Mutating a minibinder against a Pseudoalteromonas N-acetyltransferase

Target, an N-acetyltransferase from Pseudoalteromonas: MSVLRPRAVFEEYEDGTFKLVMLEPSVALQDYEVVMRNQVRLRAFFKGIMNWPKADMTLAENTASLAHHQSEFEQREAFAFSVFKVPSGACIGSVYIDPSRSIEFDCELYFWLDEKELQLEQQLANTLCDWLLKEWGLSRVALVGRQIPLSDWLRDIKAQSLVYLS

Starting binder: MFEEIDVDEDIEVTPENADKFIEVLEKAVNRRIEDFRSRLESEADESGRVTGADFAKQYRLFLDNVVYTFEKIARFFYGALKAKKEQQ

The predicted pose of the binder on its target:
């Protein structure tokens, strides 16, 4: 289905701490290495949200996943980014800006950082919410599993669906 | 994630479901209008004036997000009806 007016696409963001770039396969090796050395913590965080990463995820599977994220981005369905630390250029995590399943929020925001960079997570959250507000016009950002406990989120989404099915 | 609408798929919409859809849509669009007003007010100078550039930016964001809101709510509504149909 075509849209009368497609949303503007923001492929990059940069400030003095973070550079975000559309997630795509050219960074697959760097991304794979940071994902897999953090895999236990990532599986714990994403439990109940998605089954990722598999303990035996291969580089080929990660590369295919990155190509999928790029395709979603280009089709304006969902917007995933690699996070690079400034000025080193080290790949340190990912950001996922998804359409919200709740009508009370404008988007669902997920992100993670390498274990050595966890002290920057609050700064990244603030940066992302500010960017989403100022450049995307999205003020009601759901930080699921962070500001909103996952169990509360899932309950609220289910309750909302029942409103339509009366 | 809400479902993409398949224009060729036959789904049943009752009058009650249609009324709920419209009520939800109105609420969400009204929130977009309120957001637009708020952002314009935050960009205004001491005399309440907004530059043409700031207005154009805020209007573009408003328009883009109204379209996004329509599409999101329509896809969510469709997905809920489709899930109910599949459970029968």
């Amino acid at each position: 289905m075509s849209v009368l007016r497609p949303r503007a696409v923001f492929e990059e963001y940069e400030d003095g701490t973070f550079k975000l770039v559309m997630l795509e396969p050219s960074v697959a090796l760097q991304d794979y290495e940071v994902v897999m050395r953090n895999q236990v913590r990532l599986r714990a965080f994403f439990k109940g949200i998605m089954n990722w990463p598999k303990a035996d995820m291969t580089l080929a599977e990660n590369t295919a996943s990155l190509a999928h994220h790029q395709s979603e981005f280009e089709q304006r369905e969902a917007f995933a980014f690699s996070v690079f630390k400034v000025p080193s250029g080290a790949c340190i995590g990912s950001v996922y800006i998804d359409p919200s399943r709740s009508i009370e929020f404008d988007c669902e925001l997920y992100f993670w950082l390498d274990e050595k960079e966890l002290q920057l997570e609050q700064q990244l959250a603030n940066t992302l919410c500010d960017w989403l507000l100022k450049e995307w016009g999205l003020s009601r950002v759901a930080l699921v599993g962070r500001q909103i406990p996952l169990s509360d989120w899932l309950r609220d989404i289910k309750a909302q669906s029942l409103v339509y099915l009366s | 994630m809400f479902e993409e609408i398949d224009v060729d798929e036959d789904i049943e919409v009752t009058p009650e479901n249609a009324d709920k859809f419209i009520e939800v849509l109105e609420k969400a669009v009204n929130r977009r209008i309120e957001d637009f007003r708020s952002r314009l007010e935050s960009e205004a100078d001491e005399s309440g004036r907004v530059t043409g550039a700031d207005f154009a930016k805020q209007y573009r964001l408003f328009l883009d997000n109204v379209v996004y809101t329509f599409e999101k709510i329509a896809r969510f509504f469709y997905g809920a009806l489709k899930a109910k149909k599949e459970q029968q």

All structures and binding outcomes here are computed predictions, not measurements.

Problem: Predict the consequence of the binder mutation p.Arg39Tyr for target engagement.

Solution: Engagement is predicted to weaken. Arg39, in the binder's first helix, only grazes target Gly137, yet with tyrosine the binder cannot be placed reliably. A rigid ring may fit poorly where a flexible, charged chain lies. The starting binder remains the parent sequence, the best design so far.

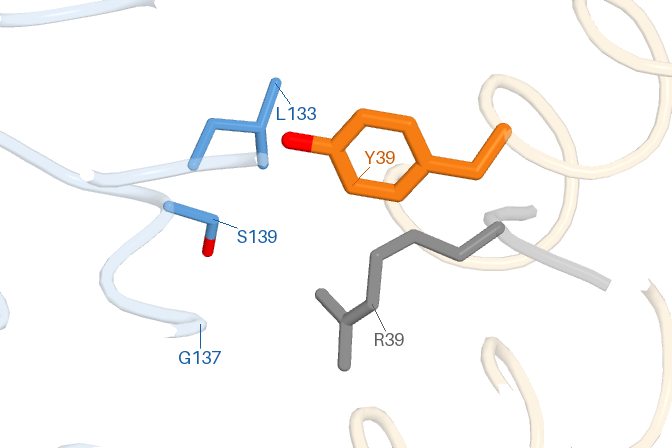
The p.Arg39Tyr site with target Leu133, Gly137 and Ser139; the old side chain is gray, the new one orange and target residues blue. These views use one predicted model apiece and draw its polar contacts as dashes; the text goes by what most predictions agree on, which may be fewer bonds.

Problem: Is the p.Val24Thr mutant a stronger or weaker binder than the parent sequence?

Solution: Stronger, by prediction. In the first helix, Val24 rests against target Ile103 and Tyr164. Threonine is similar in size but adds a hydroxyl, which hydrogen-bonds to Tyr164 and may explain the gain. Binder Asn17 and Lys20 also gain contacts nearby, although a few others are lost. The mutation is carried forward.

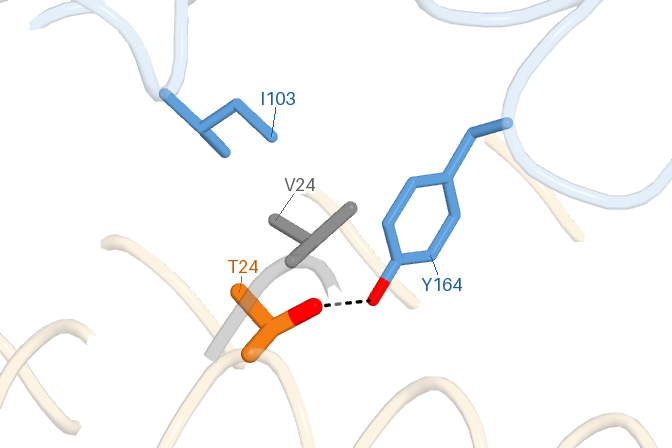
The p.Val24Thr site with target Ile103 and Tyr164.

Problem: Would p.Leu61Phe make this binder worse or better at binding the target?

Solution: Better, as modelled. Leu61, in the second helix, lies against target Trp136, while phenylalanine covers both Trp136 and Gly137, probably thanks to its broad, flat ring. The binder shifts, and its Lys57 and Lys72 gain hydrogen bonds to the target backbone as its Asn17 and Lys20 lose contacts. This mutation joins the parent sequence.

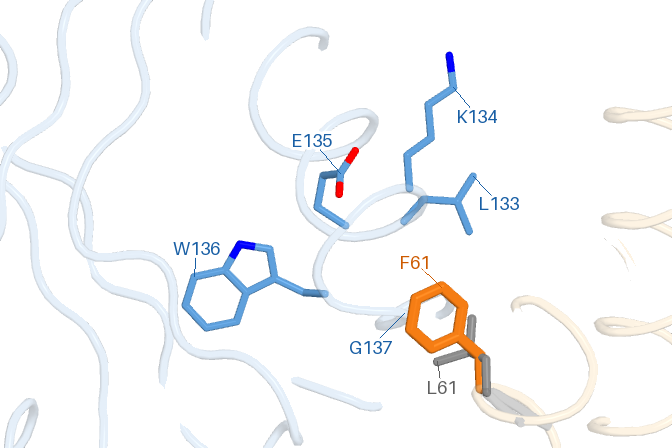
The p.Leu61Phe site with target Leu133 through Gly137, the old binder laid onto the new pose.

Problem: With p.Phe76Val, would the binder hold the target more firmly?

Solution: Yes, a firmer hold is predicted. Phe76, in the second helix, touches target Gln160, whereas valine meets both Gln160 and Ser161. Binder Ala80 also reaches Ser161, suggesting that the smaller side chain lets the two helices nestle together. Valine is kept.

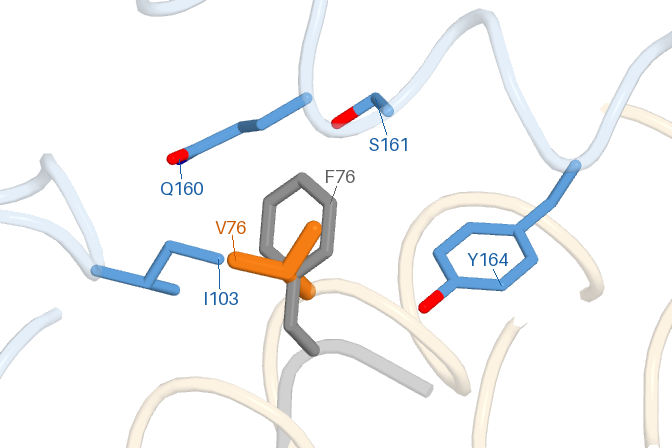
The p.Phe76Val site with target Ile103, Gln160, Ser161 and Tyr164.

Problem: Does p.Glu34Ala impair binding to the target?

Solution: No, predicted binding stays about the same. Neither glutamate nor alanine at this first-helix position makes a lasting target contact, so the interface probably has little use for the charge. The parent sequence retains Glu34.

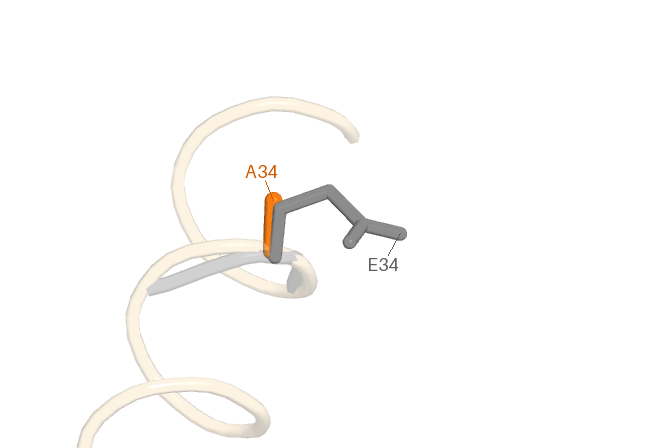
The p.Glu34Ala site, with no target residue close enough to draw.

Problem: What does p.Lys72Tyr do to target engagement?

Solution: Much weaker engagement is expected. From the second helix, Lys72 hydrogen-bonds to the backbone of target Ser102 and Phe105 and leans on Ile103. Tyrosine touches more residues and bonds instead to target Gln160 and the Arg101 backbone. These contacts apparently cannot replace a charged amine suited to the loop's carbonyl oxygens. Lys72 stays.

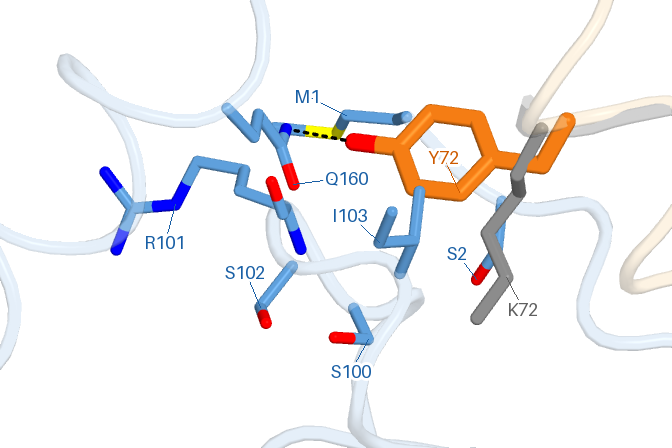
The p.Lys72Tyr site with target Met1, Ser2, Ser100 through Ile103, and Gln160.

Problem: Does the p.Phe77Ile mutant bind more strongly or more weakly than the parent sequence?

Solution: Far more weakly, by prediction. Both side chains reach target Tyr164 from the second helix, but with isoleucine, binder Asn17 loses Tyr164 and binder Val76 loses target Ser161. The aromatic ring may support this whole patch in a way a branched chain cannot. Phe77 is retained.

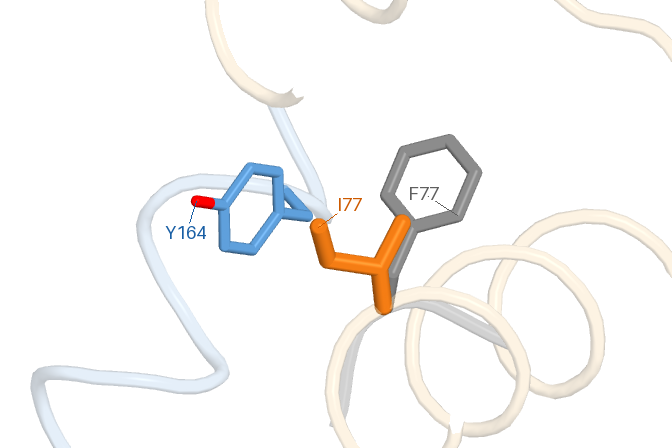
The p.Phe77Ile site with target Tyr164.

Problem: Would binding be worse or better with p.Phe77Glu?

Solution: Far worse, as computed. Binder Phe77 lies against target Tyr164, and with glutamate no dependable arrangement of the complex emerges. A negative charge is probably a poor substitute for a nonpolar ring here. The parent sequence is unchanged.

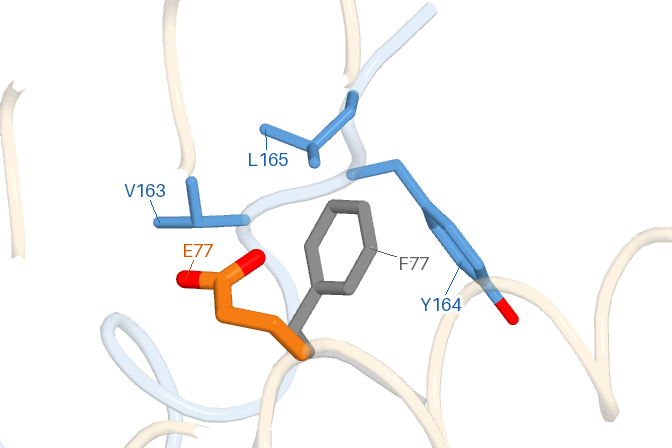
The p.Phe77Glu site with target Val163, Tyr164 and Leu165.

Problem: If the binder carried p.Arg32His, would it grip the target more firmly?

Solution: Yes, the modelled grip is firmer. Arg32, in the first helix, forms a salt bridge with target Asp106 but sits near the similarly charged target Arg140. Histidine only brushes Asp106. Binder Arg31 switches its salt bridge from target Glu104 to Asp106 and gains a hydrogen bond to the Ile103 backbone. A mostly neutral residue plausibly eases repulsion while its neighbour takes over the pairing. His32 is carried forward.

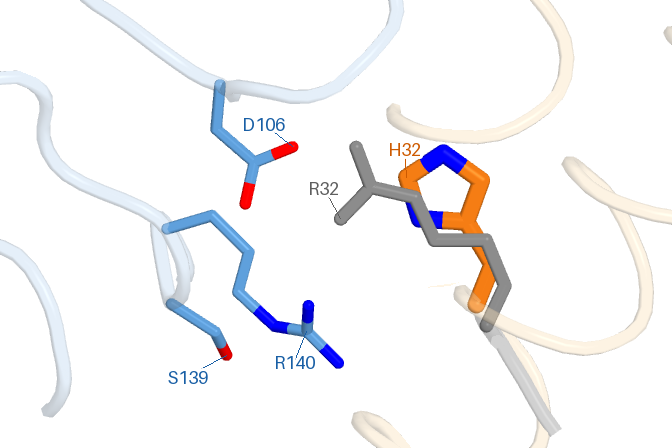
The p.Arg32His site with target Asp106, Ser139 and Arg140.

Problem: Is binding impaired by p.Ala80Pro?

Solution: Yes, predicted binding is severely impaired. Binder Ala80 tucks against target Ser161 and Tyr164, while proline keeps no stable contact. Lacking a backbone amide hydrogen, proline likely distorts the second helix, which could also explain why binder Val76 loses Ser161. Ala80 stays.

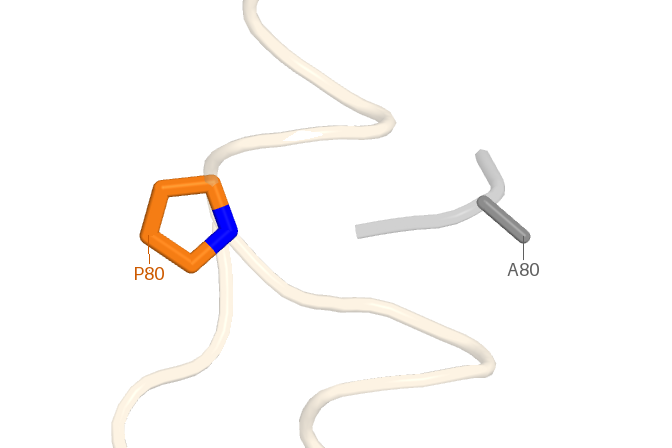
The p.Ala80Pro site, the old binder laid onto the new pose, with no target residue close enough to draw.

Problem: Predict how p.Asn65Tyr affects target engagement.

Solution: Engagement is predicted to fall sharply. Asn65, in the second helix, hydrogen-bonds to target Arg7 and the Gly137 backbone. The mutant has no trustworthy bound position, perhaps because a bulky ring cannot reproduce the small amide's donor and acceptor geometry. Asn65 is retained.

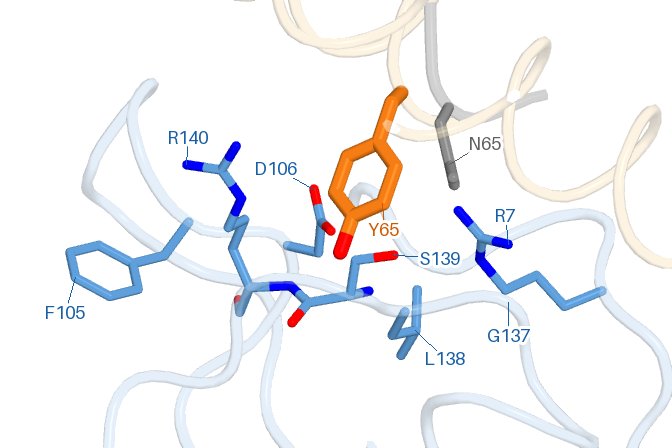
The p.Asn65Tyr mutant laid onto the earlier pose, with target residues including Arg7, Asp106 and Gly137.

Problem: Is the p.Phe61Val mutant stronger or weaker than the parent sequence?

Solution: Weaker, in the prediction. Valine keeps phenylalanine's contact with target Gly137 but not with Trp136, and binder Lys57 loses its salt bridge to target Glu135. Together with the leucine comparison, this suggests that a large aromatic surface suits the site. Phe61 stays.

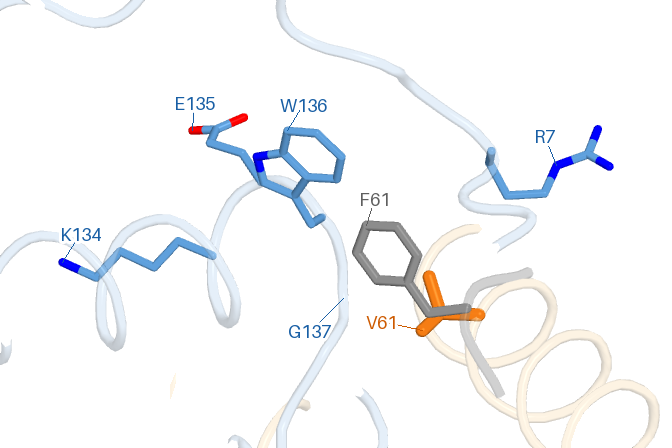
The p.Phe61Val site with target Arg7 and Lys134 through Gly137.

Problem: Would p.Val76Ala make the binder worse or better?

Solution: Worse, as modelled. Alanine gives up valine's packing on target Gln160 and Ser161 and merely skims Tyr164, while binder Lys72 and Ile73 lose their packing on target Ile103. Alanine seems too small where phenylalanine seems too large. Val76 is retained.

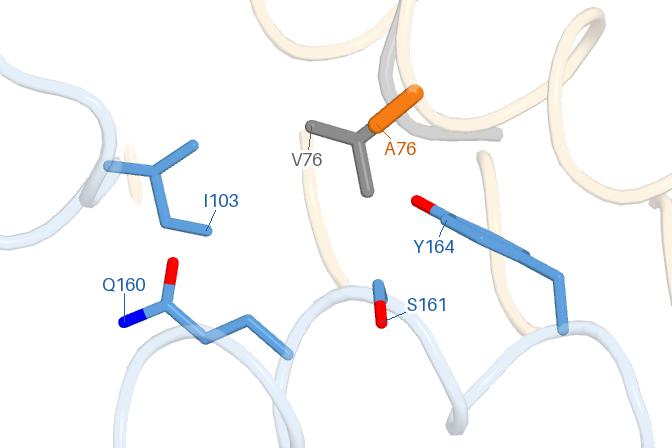
The p.Val76Ala site with target Ile103, Gln160, Ser161 and Tyr164.

Problem: Would p.Arg39Met give the binder a firmer hold?

Solution: No, a far looser hold is expected. In the current parent sequence, Arg39 lies against target Leu133 and Gly137 and hydrogen-bonds to Ser139. With methionine, the binder's placement is uncertain. As tyrosine also fares poorly, arginine's charged, hydrogen-bonding tip probably matters. Arg39 stays.

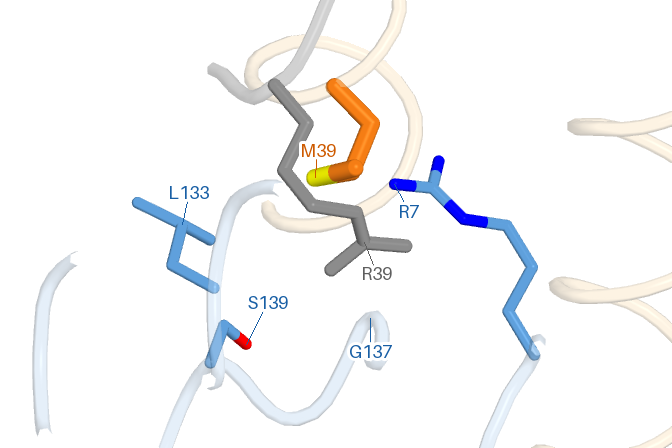
The p.Arg39Met site with target Arg7, Leu133, Gly137 and Ser139.

Problem: Does p.Lys82Glu impair binding?

Solution: Yes, computed binding drops greatly. Neither residue at this second-helix position touches the target consistently, so direct contacts do not explain the result. The charge reversal may act indirectly, since binder Asn17, Arg31 and Val76 lose packing on target Tyr164, Glu104 and Gln160, respectively. Lys82 is retained.

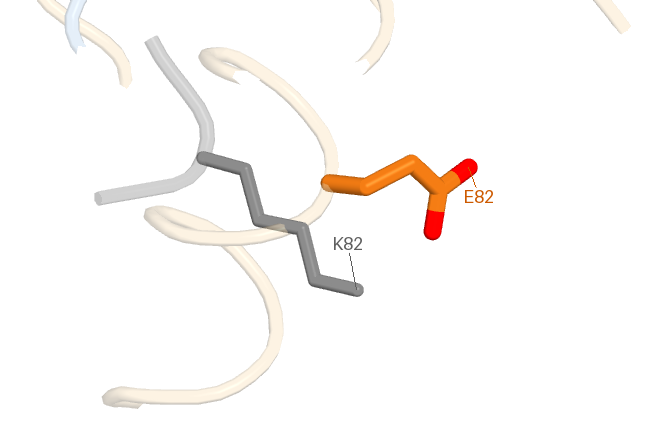
The p.Lys82Glu site, with no target residue close enough to draw.

The best design overall is p.Val24Thr + p.Arg32His + p.Leu61Phe + p.Phe76Val, and it is predicted to bind far better than the starting binder.

Final binder: MFEEIDVDEDIEVTPENADKFIETLEKAVNRHIEDFRSRLESEADESGRVTGADFAKQYRFFLDNVVYTFEKIARVFYGALKAKKEQQ

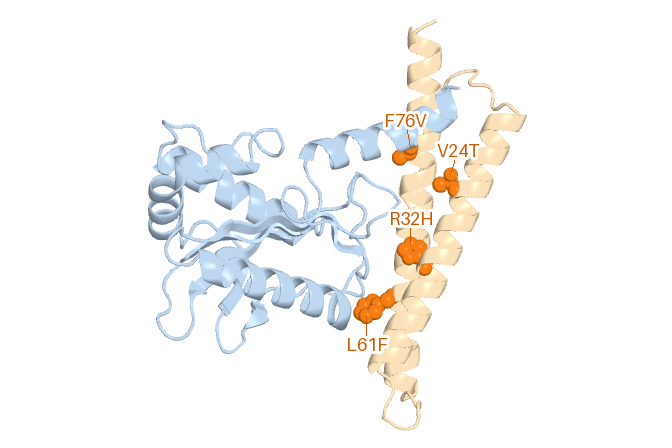
The final complex, with the target pale blue, the binder pale orange and side chains that differ from the start as orange spheres.

Against the target helix bearing Gln160, Ser161 and Tyr164, the predictions favor closely fitted nonpolar side chains on the binder: a medium-sized Val76, an aromatic Phe77 and a small, helix-friendly Ala80. Threonine is preferred to valine at binder position 24, although its hydrogen bond is not among the final contacts. Around target Trp136, Gly137 and Ser139, they favor the binder's aromatic Phe61 alongside the hydrogen-bonding Asn65 and Arg39. At the target loop from Ser100 to Asp106, they favor binder Lys72 for backbone hydrogen bonds and Arg31 for a salt bridge, with histidine rather than a second arginine at position 32.

The predictions argue against tyrosine at binder positions 39, 65 and 72, methionine at 39, losing the ring at 61 or 77, too much or too little bulk at 76, proline at 80 and charge reversal at 82. Matching each site's size and chemistry appears to count for more than touching extra target residues.